# Side-chain substitutions at a nanobody interface with a bacterial divalent cation tolerance protein

Target, a bacterial divalent cation tolerance protein: MTAIAVVTTVGSKKEARTMARALVEAKLAACAQISRIESVYAWKGRIEHGKEYRLLFKTTAEQYDAVESAIRGLHSYELPAIHAFAFERVSAPYADWIESSTR

Starting nanobody (VHH): QLQLVESGGGLVQPGGSLRLSCEASGFAVSTNNMGWYRQAPGKQRELVAYITKLGVTDYADSVKGRFTISRDNAKNTVYLQMNSLRPEDTAIYYCAKLKIFGEHIRASYWGKGTPVTVSS

Predicted starting complex, target first:
């Protein structure tokens, strides 16, 4: 069992809180962290500046497909940013807590 | 095959209320982003309210606190409750199925519109 972080970005605080609650209640993630972010990106030939909310879900590699599927089903964006990274090093009690708090 | 049918528009005095309805066919409102646009004569069309797949709502500043978007998934219908109406709310109101790309929102399909006139 490998602990991972799964990251996505949403356009409002309400959407972030609602999605975070949904995944944690379903035990797809042990926790969700929400942060306010600024985004800079190209859009139709212009550089745009936006304000969004980043969610970081702590979960397991075994759960990745279920977590991605849940995010896609709830997400309002046509092309949601969804990616994951493993912890190169992680304390064993923390990893155990993530595992025991997920399906 | 997709259809959006708006109703509930009409003539109303300032301070009055109207409830617009938008019945969808060919897709489920529960699994789509939906919104209301309006277009006053000689003006550009503007998004006034939307509801995401997750049920999260947002509003243009000009209508915030006066308008409420909601949906009834069983009736496949989206509503716009418009309270404390003002003459500047006079417009044709269009229901739309939305695509959202970050902060950019685009209507992918439009209803035919329902006219609303606010006048004393």
């Amino acid at each position: 069992m490998t602990a991972i972080a799964v990251v996505t970005t949403v356009g409002s605080k309400k959407e972030a809180r609602t999605m975070a609650r949904a995944l944690v209640e379903a035990k797809l993630a042990a926790c969700a962290q929400i942060s306010r972010i600024e985004s800079v990106y190209a859009w139709k030939g212009r550089i745009e500046h936006g304000k969004e909310y980043r969610l970081l879900f702590k979960t397991t590699a075994e759960q990745y497909d279920a977590v991605e599927s849940a995010i896609r089903g709830l997400h309002s964006y046509e092309l949601p940013a969804i990616h994951a990274f493993a912890f190169e090093r992680v304390s064993a009690p923390y990893a155990d807590w993530i595992e025991s708090s997920t399906r | 095959q997709l259809q959006l049918v708006e109703s509930g528009g009409g003539l109303v005095q300032p301070g009055g209320s109207l409830r617009l309805s938008c019945e969808a066919s060919g897709f489920a409102v529960s699994t789509n982003n939906m919104g209301w646009y309006r277009q006053a004569p000689g003006k550009q069309r503007e998004l006034v309210a939307y509801i995401t797949k997750l049920g999260v709502t947002d509003y243009a500043d000009s209508v915030k606190g006066r308008f409420t978007i909601s949906r009834d998934n069983a009736k496949n219908t989206v509503y716009l409750q418009m309270n404390s109406l003002r003459p500047e709310d006079t417009a044709i109101y269009y229901c739309a199925k939305l695509k959202i790309f970050g902060e950019h929102i685009r209507a992918s399909y439009w209803g035919k519109g329902t006219p609303v006139t606010v006048s004393s």

The site on the target comprised a helical patch (Lys14, Glu15, Thr18, Met19 and Arg72 to Leu74), a loop from His75 to Leu79, and strands bearing Tyr41, Trp43, Glu48 and Glu52. Residues are numbered sequentially along each chain, without an antibody numbering scheme. All structures and outcomes were computational predictions, untested by experiment. Each round modified the best design so far, termed the parent sequence, and was judged against it.

## The target loop and adjoining helices

In round 1, following K53S, the complex was predicted to be far less stable. Binder Lys53, in CDR2, had formed a hydrogen bond with the backbone of target His75, which serine was probably too short to reach. The variant could not be placed reliably on the target and was discarded.

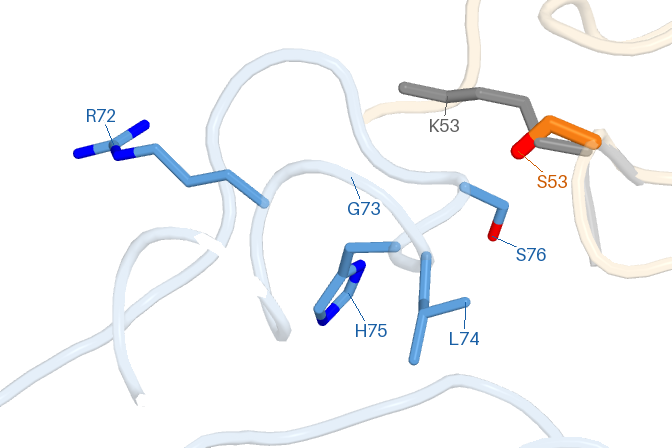
K53S overlaid on the parent pose, with the old side chain in gray, the new one in orange and target residues Arg72 to Ser76 in blue. Only one of the repeated predictions is pictured each time, with dashes for its possible hydrogen bonds; the text counts only contacts that most of the models share.

Round 2 considered N33Y, which greatly worsened predicted binding. Binder Asn33, in CDR1, had rested against target Ser76 and hydrogen-bonded to its backbone. No dependable binding mode emerged with tyrosine, whose ring may have been too large for this close polar contact.

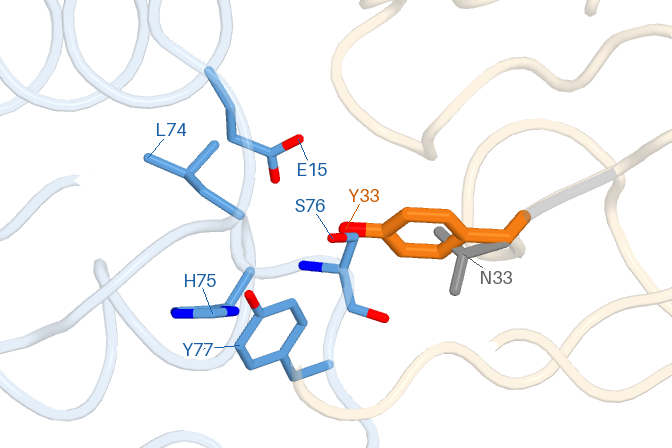
N33Y overlaid on the parent pose, near target Glu15 and Leu74 to Tyr77.

For T57K with I100Y in round 3, predicted binding was much weakened relative to the parent sequence. Binder Thr57 had only grazed target Lys14, whereas Ile100, in CDR3, had lain against target Ser76 and Tyr77 and shared a main-chain hydrogen bond with Glu78. The variant's placement was uncertain. Repulsion between the lysines or crowding by tyrosine could have contributed, but the effects were not separable.

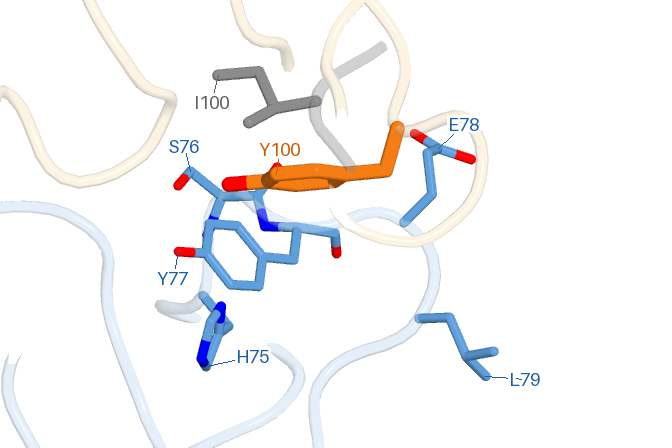
I100Y overlaid on the parent pose, beside target His75 to Leu79.

Following L54M in round 4, the modelled complex was more stable, and the substitution was carried forward. Binder Met54 lay against target Glu15, Thr18, Met19 and Leu74, just as leucine had. The contacts therefore did not explain the gain, although the flexible, unbranched methionine may have fitted the helical surface more closely.

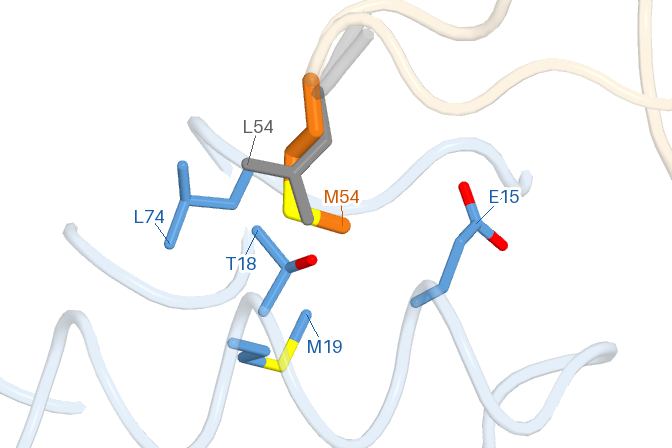
L54M among target Glu15, Thr18, Met19 and Leu74.

## CDR3 between the target loop and strands

Round 5 examined F101I, which sharply worsened computed binding. Binder Phe101 had contacted target Trp43 and Glu78, and the isoleucine variant had no well-defined position on the target. Since both side chains are hydrophobic, the loss suggested that the flat ring or its reach mattered beside the tryptophan.

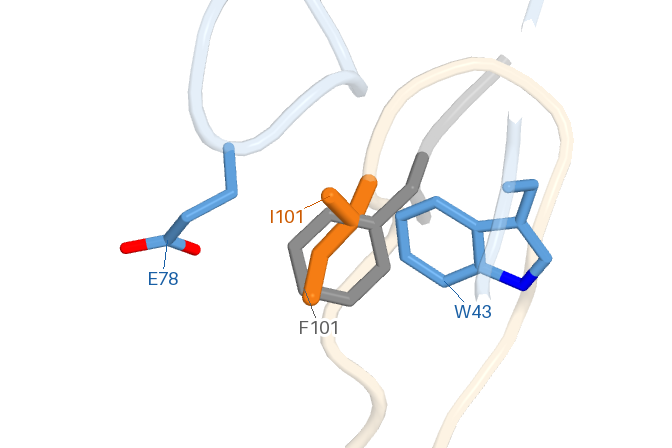
F101I beside target Trp43 and Glu78.

With I100T in round 6, the prediction was for weaker binding than that of the parent sequence, and the resulting geometry was unreliable. Threonine retains isoleucine's branching but is smaller and more polar, so it plausibly offered less nonpolar surface to target Ser76 and Tyr77.

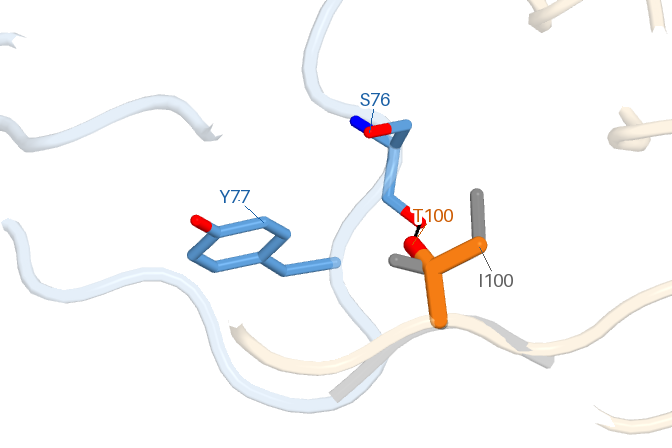
I100T beside target Ser76 and Tyr77.

After G102K in round 7, the complex was predicted to be more stable, and this variant became the parent sequence. Binder Gly102 had made only marginal contact with target Glu52 and Tyr77. Lysine lay against target Tyr41 and Tyr77 and formed a salt bridge with Glu52, so both its aliphatic stem and its charged tip appeared to suit the site.

Neighbouring binder residues also adjusted. Phe101 exchanged its contact with target Glu78 for one with Leu79, binder Glu103 left target Gly50 and hydrogen-bonded to Tyr41, and binder Arg106 gained a salt bridge with target Glu78.

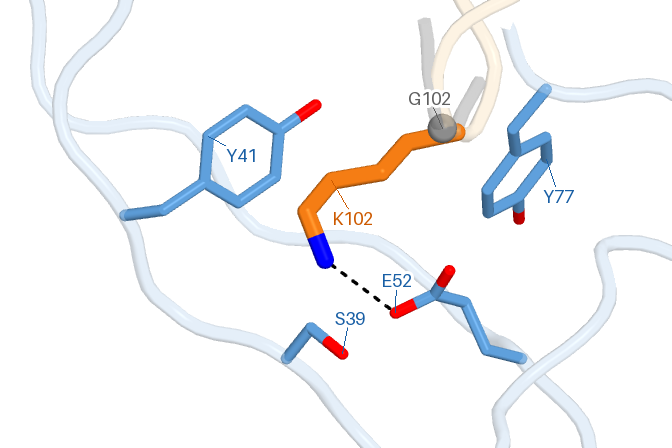
G102K with target Ser39, Tyr41, Glu52 and Tyr77.

Round 8 considered K99T, which left predicted binding about the same. Threonine touched target Glu78 as binder Lys99 had, suggesting that this contact depended little on positive charge. The parent sequence kept its lysine.

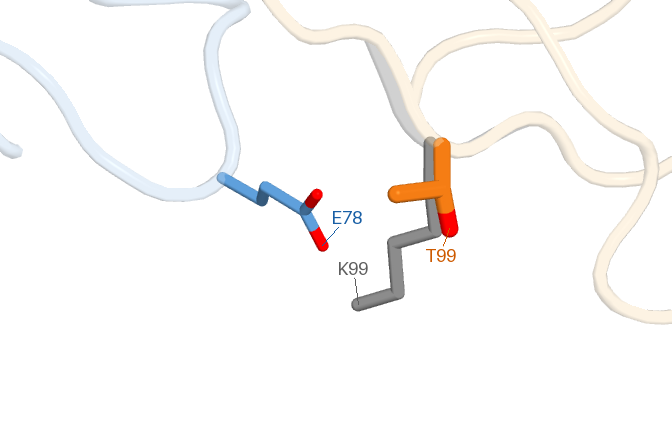
K99T beside target Glu78.

For F101N in round 9, modelled binding was weakened relative to the parent sequence. Asparagine formed a hydrogen bond with target Glu78 but gave up the phenylalanine's packing against target Trp43 and Leu79. Together with the isoleucine result, this pointed to a preference for a broad aromatic surface here.

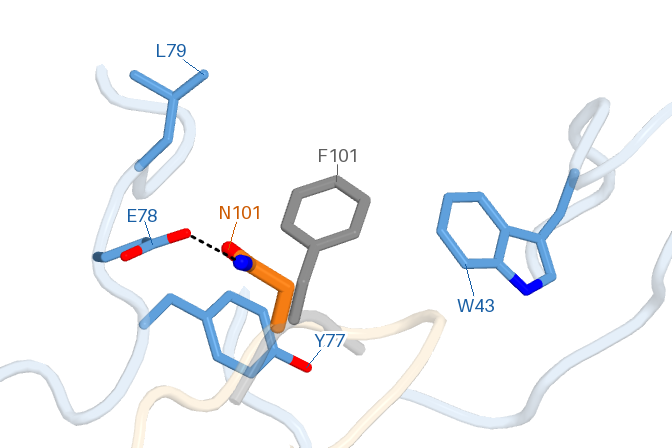
F101N with target Trp43, Tyr77, Glu78 and Leu79.

Following E103P in round 10, the computed complex was less stable. Binder Glu103 had hydrogen-bonded to target Tyr41 while lying near the similarly charged Glu48. Proline removed that charge but only brushed target Tyr41 and Tyr77. Binder Lys102 gained a backbone hydrogen bond to target Tyr41, and binder Phe101 shifted from target Leu79 to Glu78. However, the salt bridges made by binder Lys102 and Arg106 were both lost, which may have outweighed any relief from repulsion.

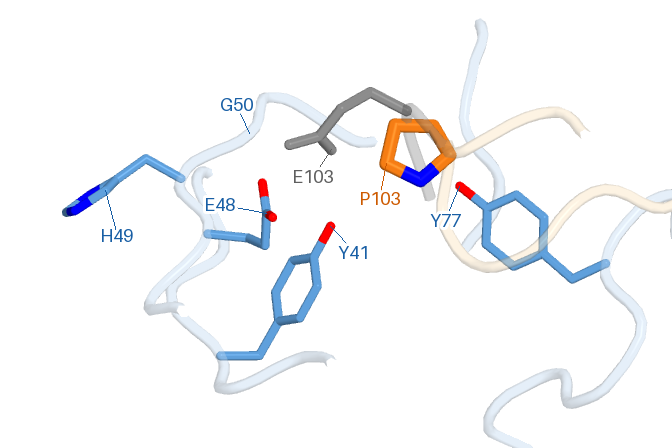
E103P with target Tyr41, Glu48 to Gly50 and Tyr77.

## Contacts around target Ser76 and Glu48

Round 11 examined N33H, which greatly worsened expected binding and yielded no trustworthy arrangement of the complex. Histidine can form hydrogen bonds, but, like tyrosine, it apparently could not stand in for the compact amide of binder Asn33 against the backbone of target Ser76.

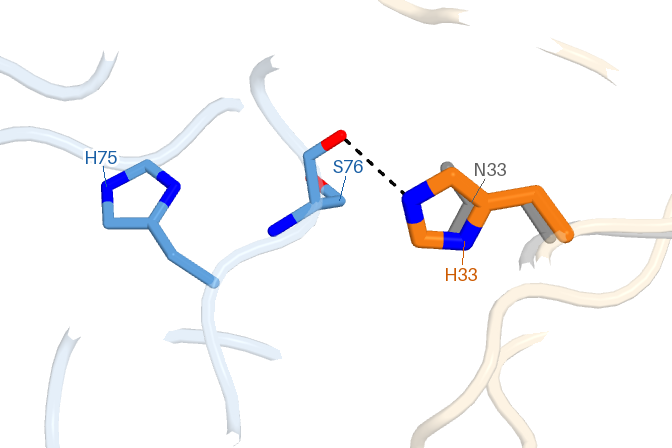
N33H beside target His75 and Ser76.

For T52L with E103P in round 12, predicted binding was essentially unchanged, and the parent sequence was retained. Binder Leu52 kept threonine's packing against target Glu15 and Ser76 without its hydrogen bond to Glu15, while binder Pro103 rested on target Tyr77.

In CDR2, Lys53 gained contact with target Leu74 and Thr57 gained a backbone hydrogen bond to target Lys14, although Met54 lost contact with target Met19. In CDR3, Phe101 again moved from target Leu79 to Glu78, and Arg106 lost its salt bridge. Because proline alone had been detrimental, leucine appeared to offset its cost.

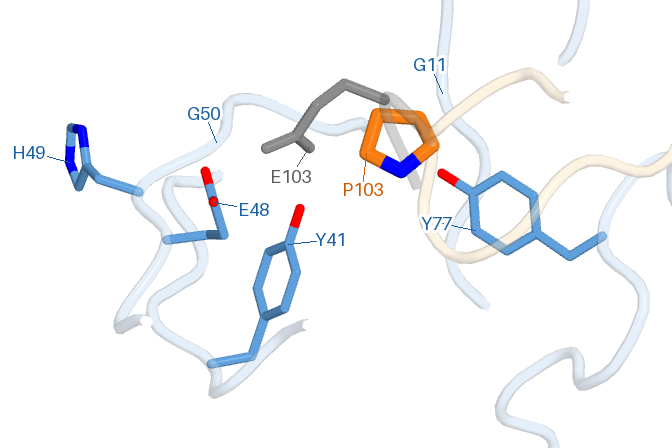
E103P in the double variant, with target residues including Tyr41, Glu48, Gly50 and Tyr77.

After T52S in round 13, the complex was predicted to be far less stable, and its geometry was uncertain. Serine retains the hydroxyl of binder Thr52 but lacks its methyl group. As leucine had been tolerated without any hydroxyl, nonpolar bulk against target Glu15 and Ser76 seemed more important than the hydrogen bond.

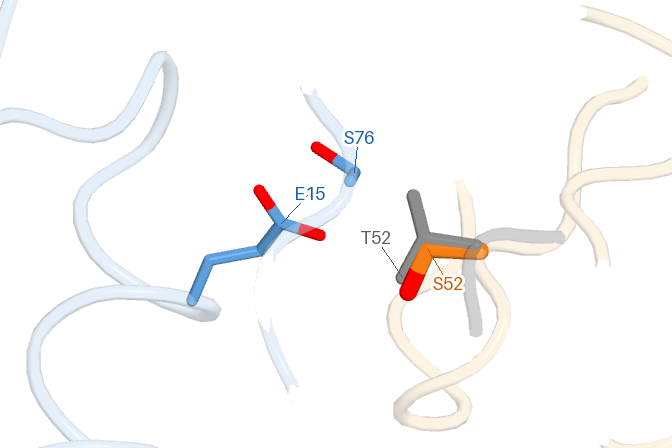
T52S overlaid on the parent pose, beside target Glu15 and Ser76.

Round 14 considered N33D with E103Y, which together worsened modelled binding. Binder Asp33 still touched and hydrogen-bonded to target Ser76, but the bond no longer went to the backbone. Binder Tyr103 hydrogen-bonded to target Glu48 in place of Tyr41 and lay against Gly50. Binder Lys53 gained contact with target Leu74, whereas binder Thr52 lost its packing on target Glu15 and Ser76. Disturbance around Ser76 was a plausible cause, but neither substitution was tested alone.

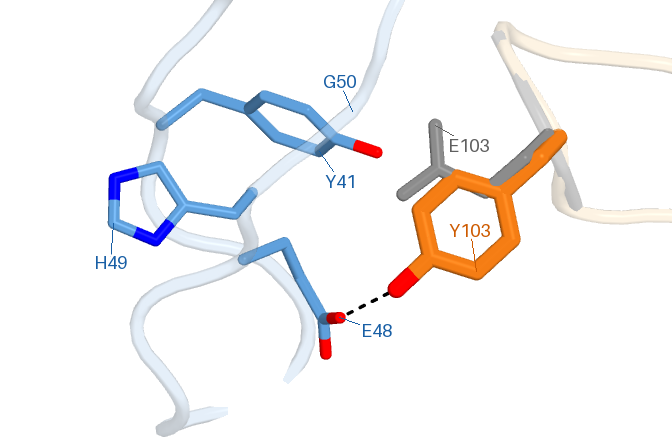
E103Y with target Tyr41, Glu48, His49 and Gly50.

For T52L with E103R in round 15, predicted binding was improved relative to the parent sequence, and both substitutions were carried forward. Binder Leu52 again lay against target Glu15 and Ser76, with the same gains and loss in CDR2 as in round 12. Binder Arg103 gave up the hydrogen bond to target Tyr41 and rested against Gly50 and Glu52, while binder Lys102 added a backbone hydrogen bond to target Tyr77.

Comparison with round 12 favored arginine over proline when Leu52 was present. Arginine formed no salt bridge itself, but probably suited the acidic surroundings while leaving the neighbouring CDR3 contacts intact. Its advantage over glutamate was not isolated from that of T52L.

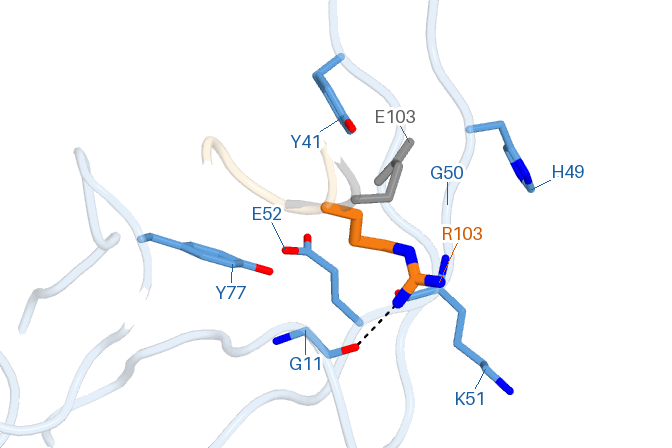
E103R with target residues including Tyr41, Gly50, Glu52 and Tyr77.

## CDR3 near target Trp43 and Glu78

Following R103P with H104R in round 16, the modelled complex was less stable. Binder His104 had hydrogen-bonded to target Tyr41 and nestled against Tyr41, Trp43 and Glu48. Arginine kept the Trp43 contact and formed a salt bridge with Glu48, but no longer engaged Tyr41. Binder Pro103 touched target Tyr77 in place of Gly50 and Glu52.

Elsewhere in the binder, Lys102 switched its backbone hydrogen bond from target Tyr77 to Tyr41, Phe101 lost target Leu79, and Arg106 lost its salt bridge. Those last two losses occurred in every Pro103 variant, so the decline could not be assigned to H104R alone.

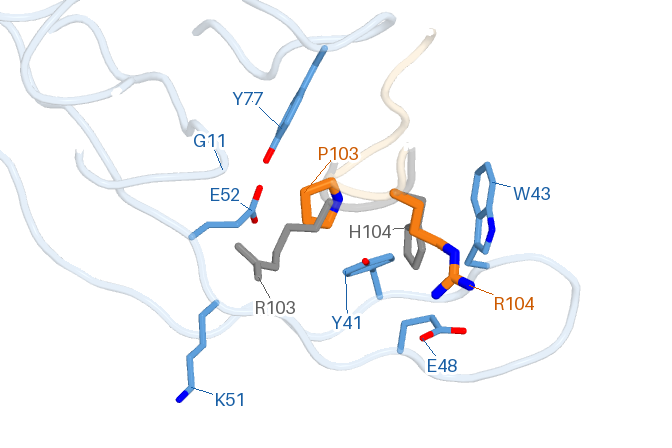
R103P and H104R with target residues including Tyr41, Trp43, Glu48, Glu52 and Tyr77.

Round 17 examined R106E, which left computed binding about the same and was not adopted. Binder Arg106 had formed a salt bridge with target Glu78, whereas glutamate paired with target Lys44. Binder Lys102 also lost its backbone hydrogen bond to target Tyr77. The charge reversal was probably tolerated because one ion pair replaced another.

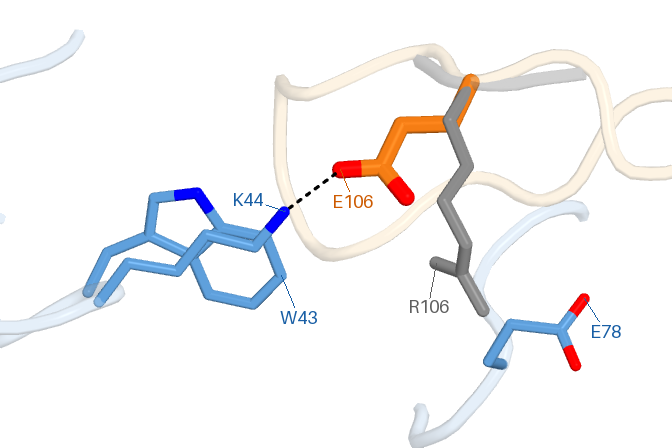
R106E with target Trp43, Lys44 and Glu78.

## The interface as a whole

The best design arose in round 15 and carried T52L, L54M, G102K and E103R. It was predicted to bind far better than the starting nanobody, although confidence in its modelled interface was moderate.

Final nanobody: QLQLVESGGGLVQPGGSLRLSCEASGFAVSTNNMGWYRQAPGKQRELVAYILKMGVTDYADSVKGRFTISRDNAKNTVYLQMNSLRPEDTAIYYCAKLKIFKRHIRASYWGKGTPVTVSS

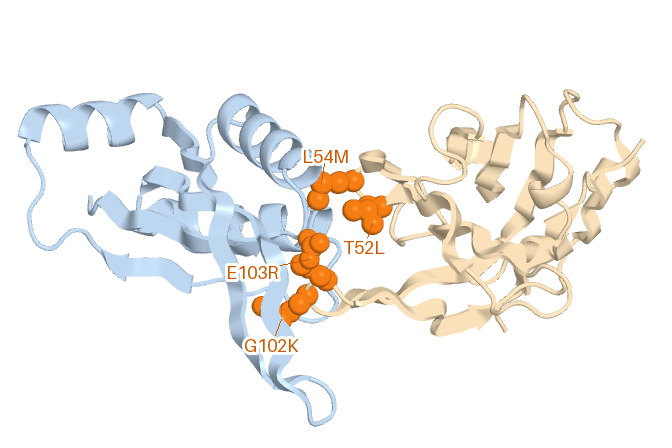
The final complex, with the target in pale blue, the binder in pale orange and the side chains that differ from the start as orange spheres.

Along the target loop, the predictions favored a binder with a compact amide at position 33, a long lysine at 53 reaching the backbone, and a branched hydrophobic residue at 100. Toward the helices, they favored methionine at 54 and some nonpolar bulk at 52. Across the strands, they favored an aromatic ring at 101 beside target Trp43, and lysine at 102 lying on the target tyrosines and pairing with Glu52. Arginine at 103 did well in combination with leucine at 52, and histidine was retained at 104. Positive charge at 99 or 106 appeared dispensable.

The changes to avoid, on these predictions, were rings at binder position 33, serine at 52 or 53, threonine at 100, loss of the ring at 101 and proline at 103. A new hydrogen bond or salt bridge did not ensure better predicted binding when existing packing was lost with it.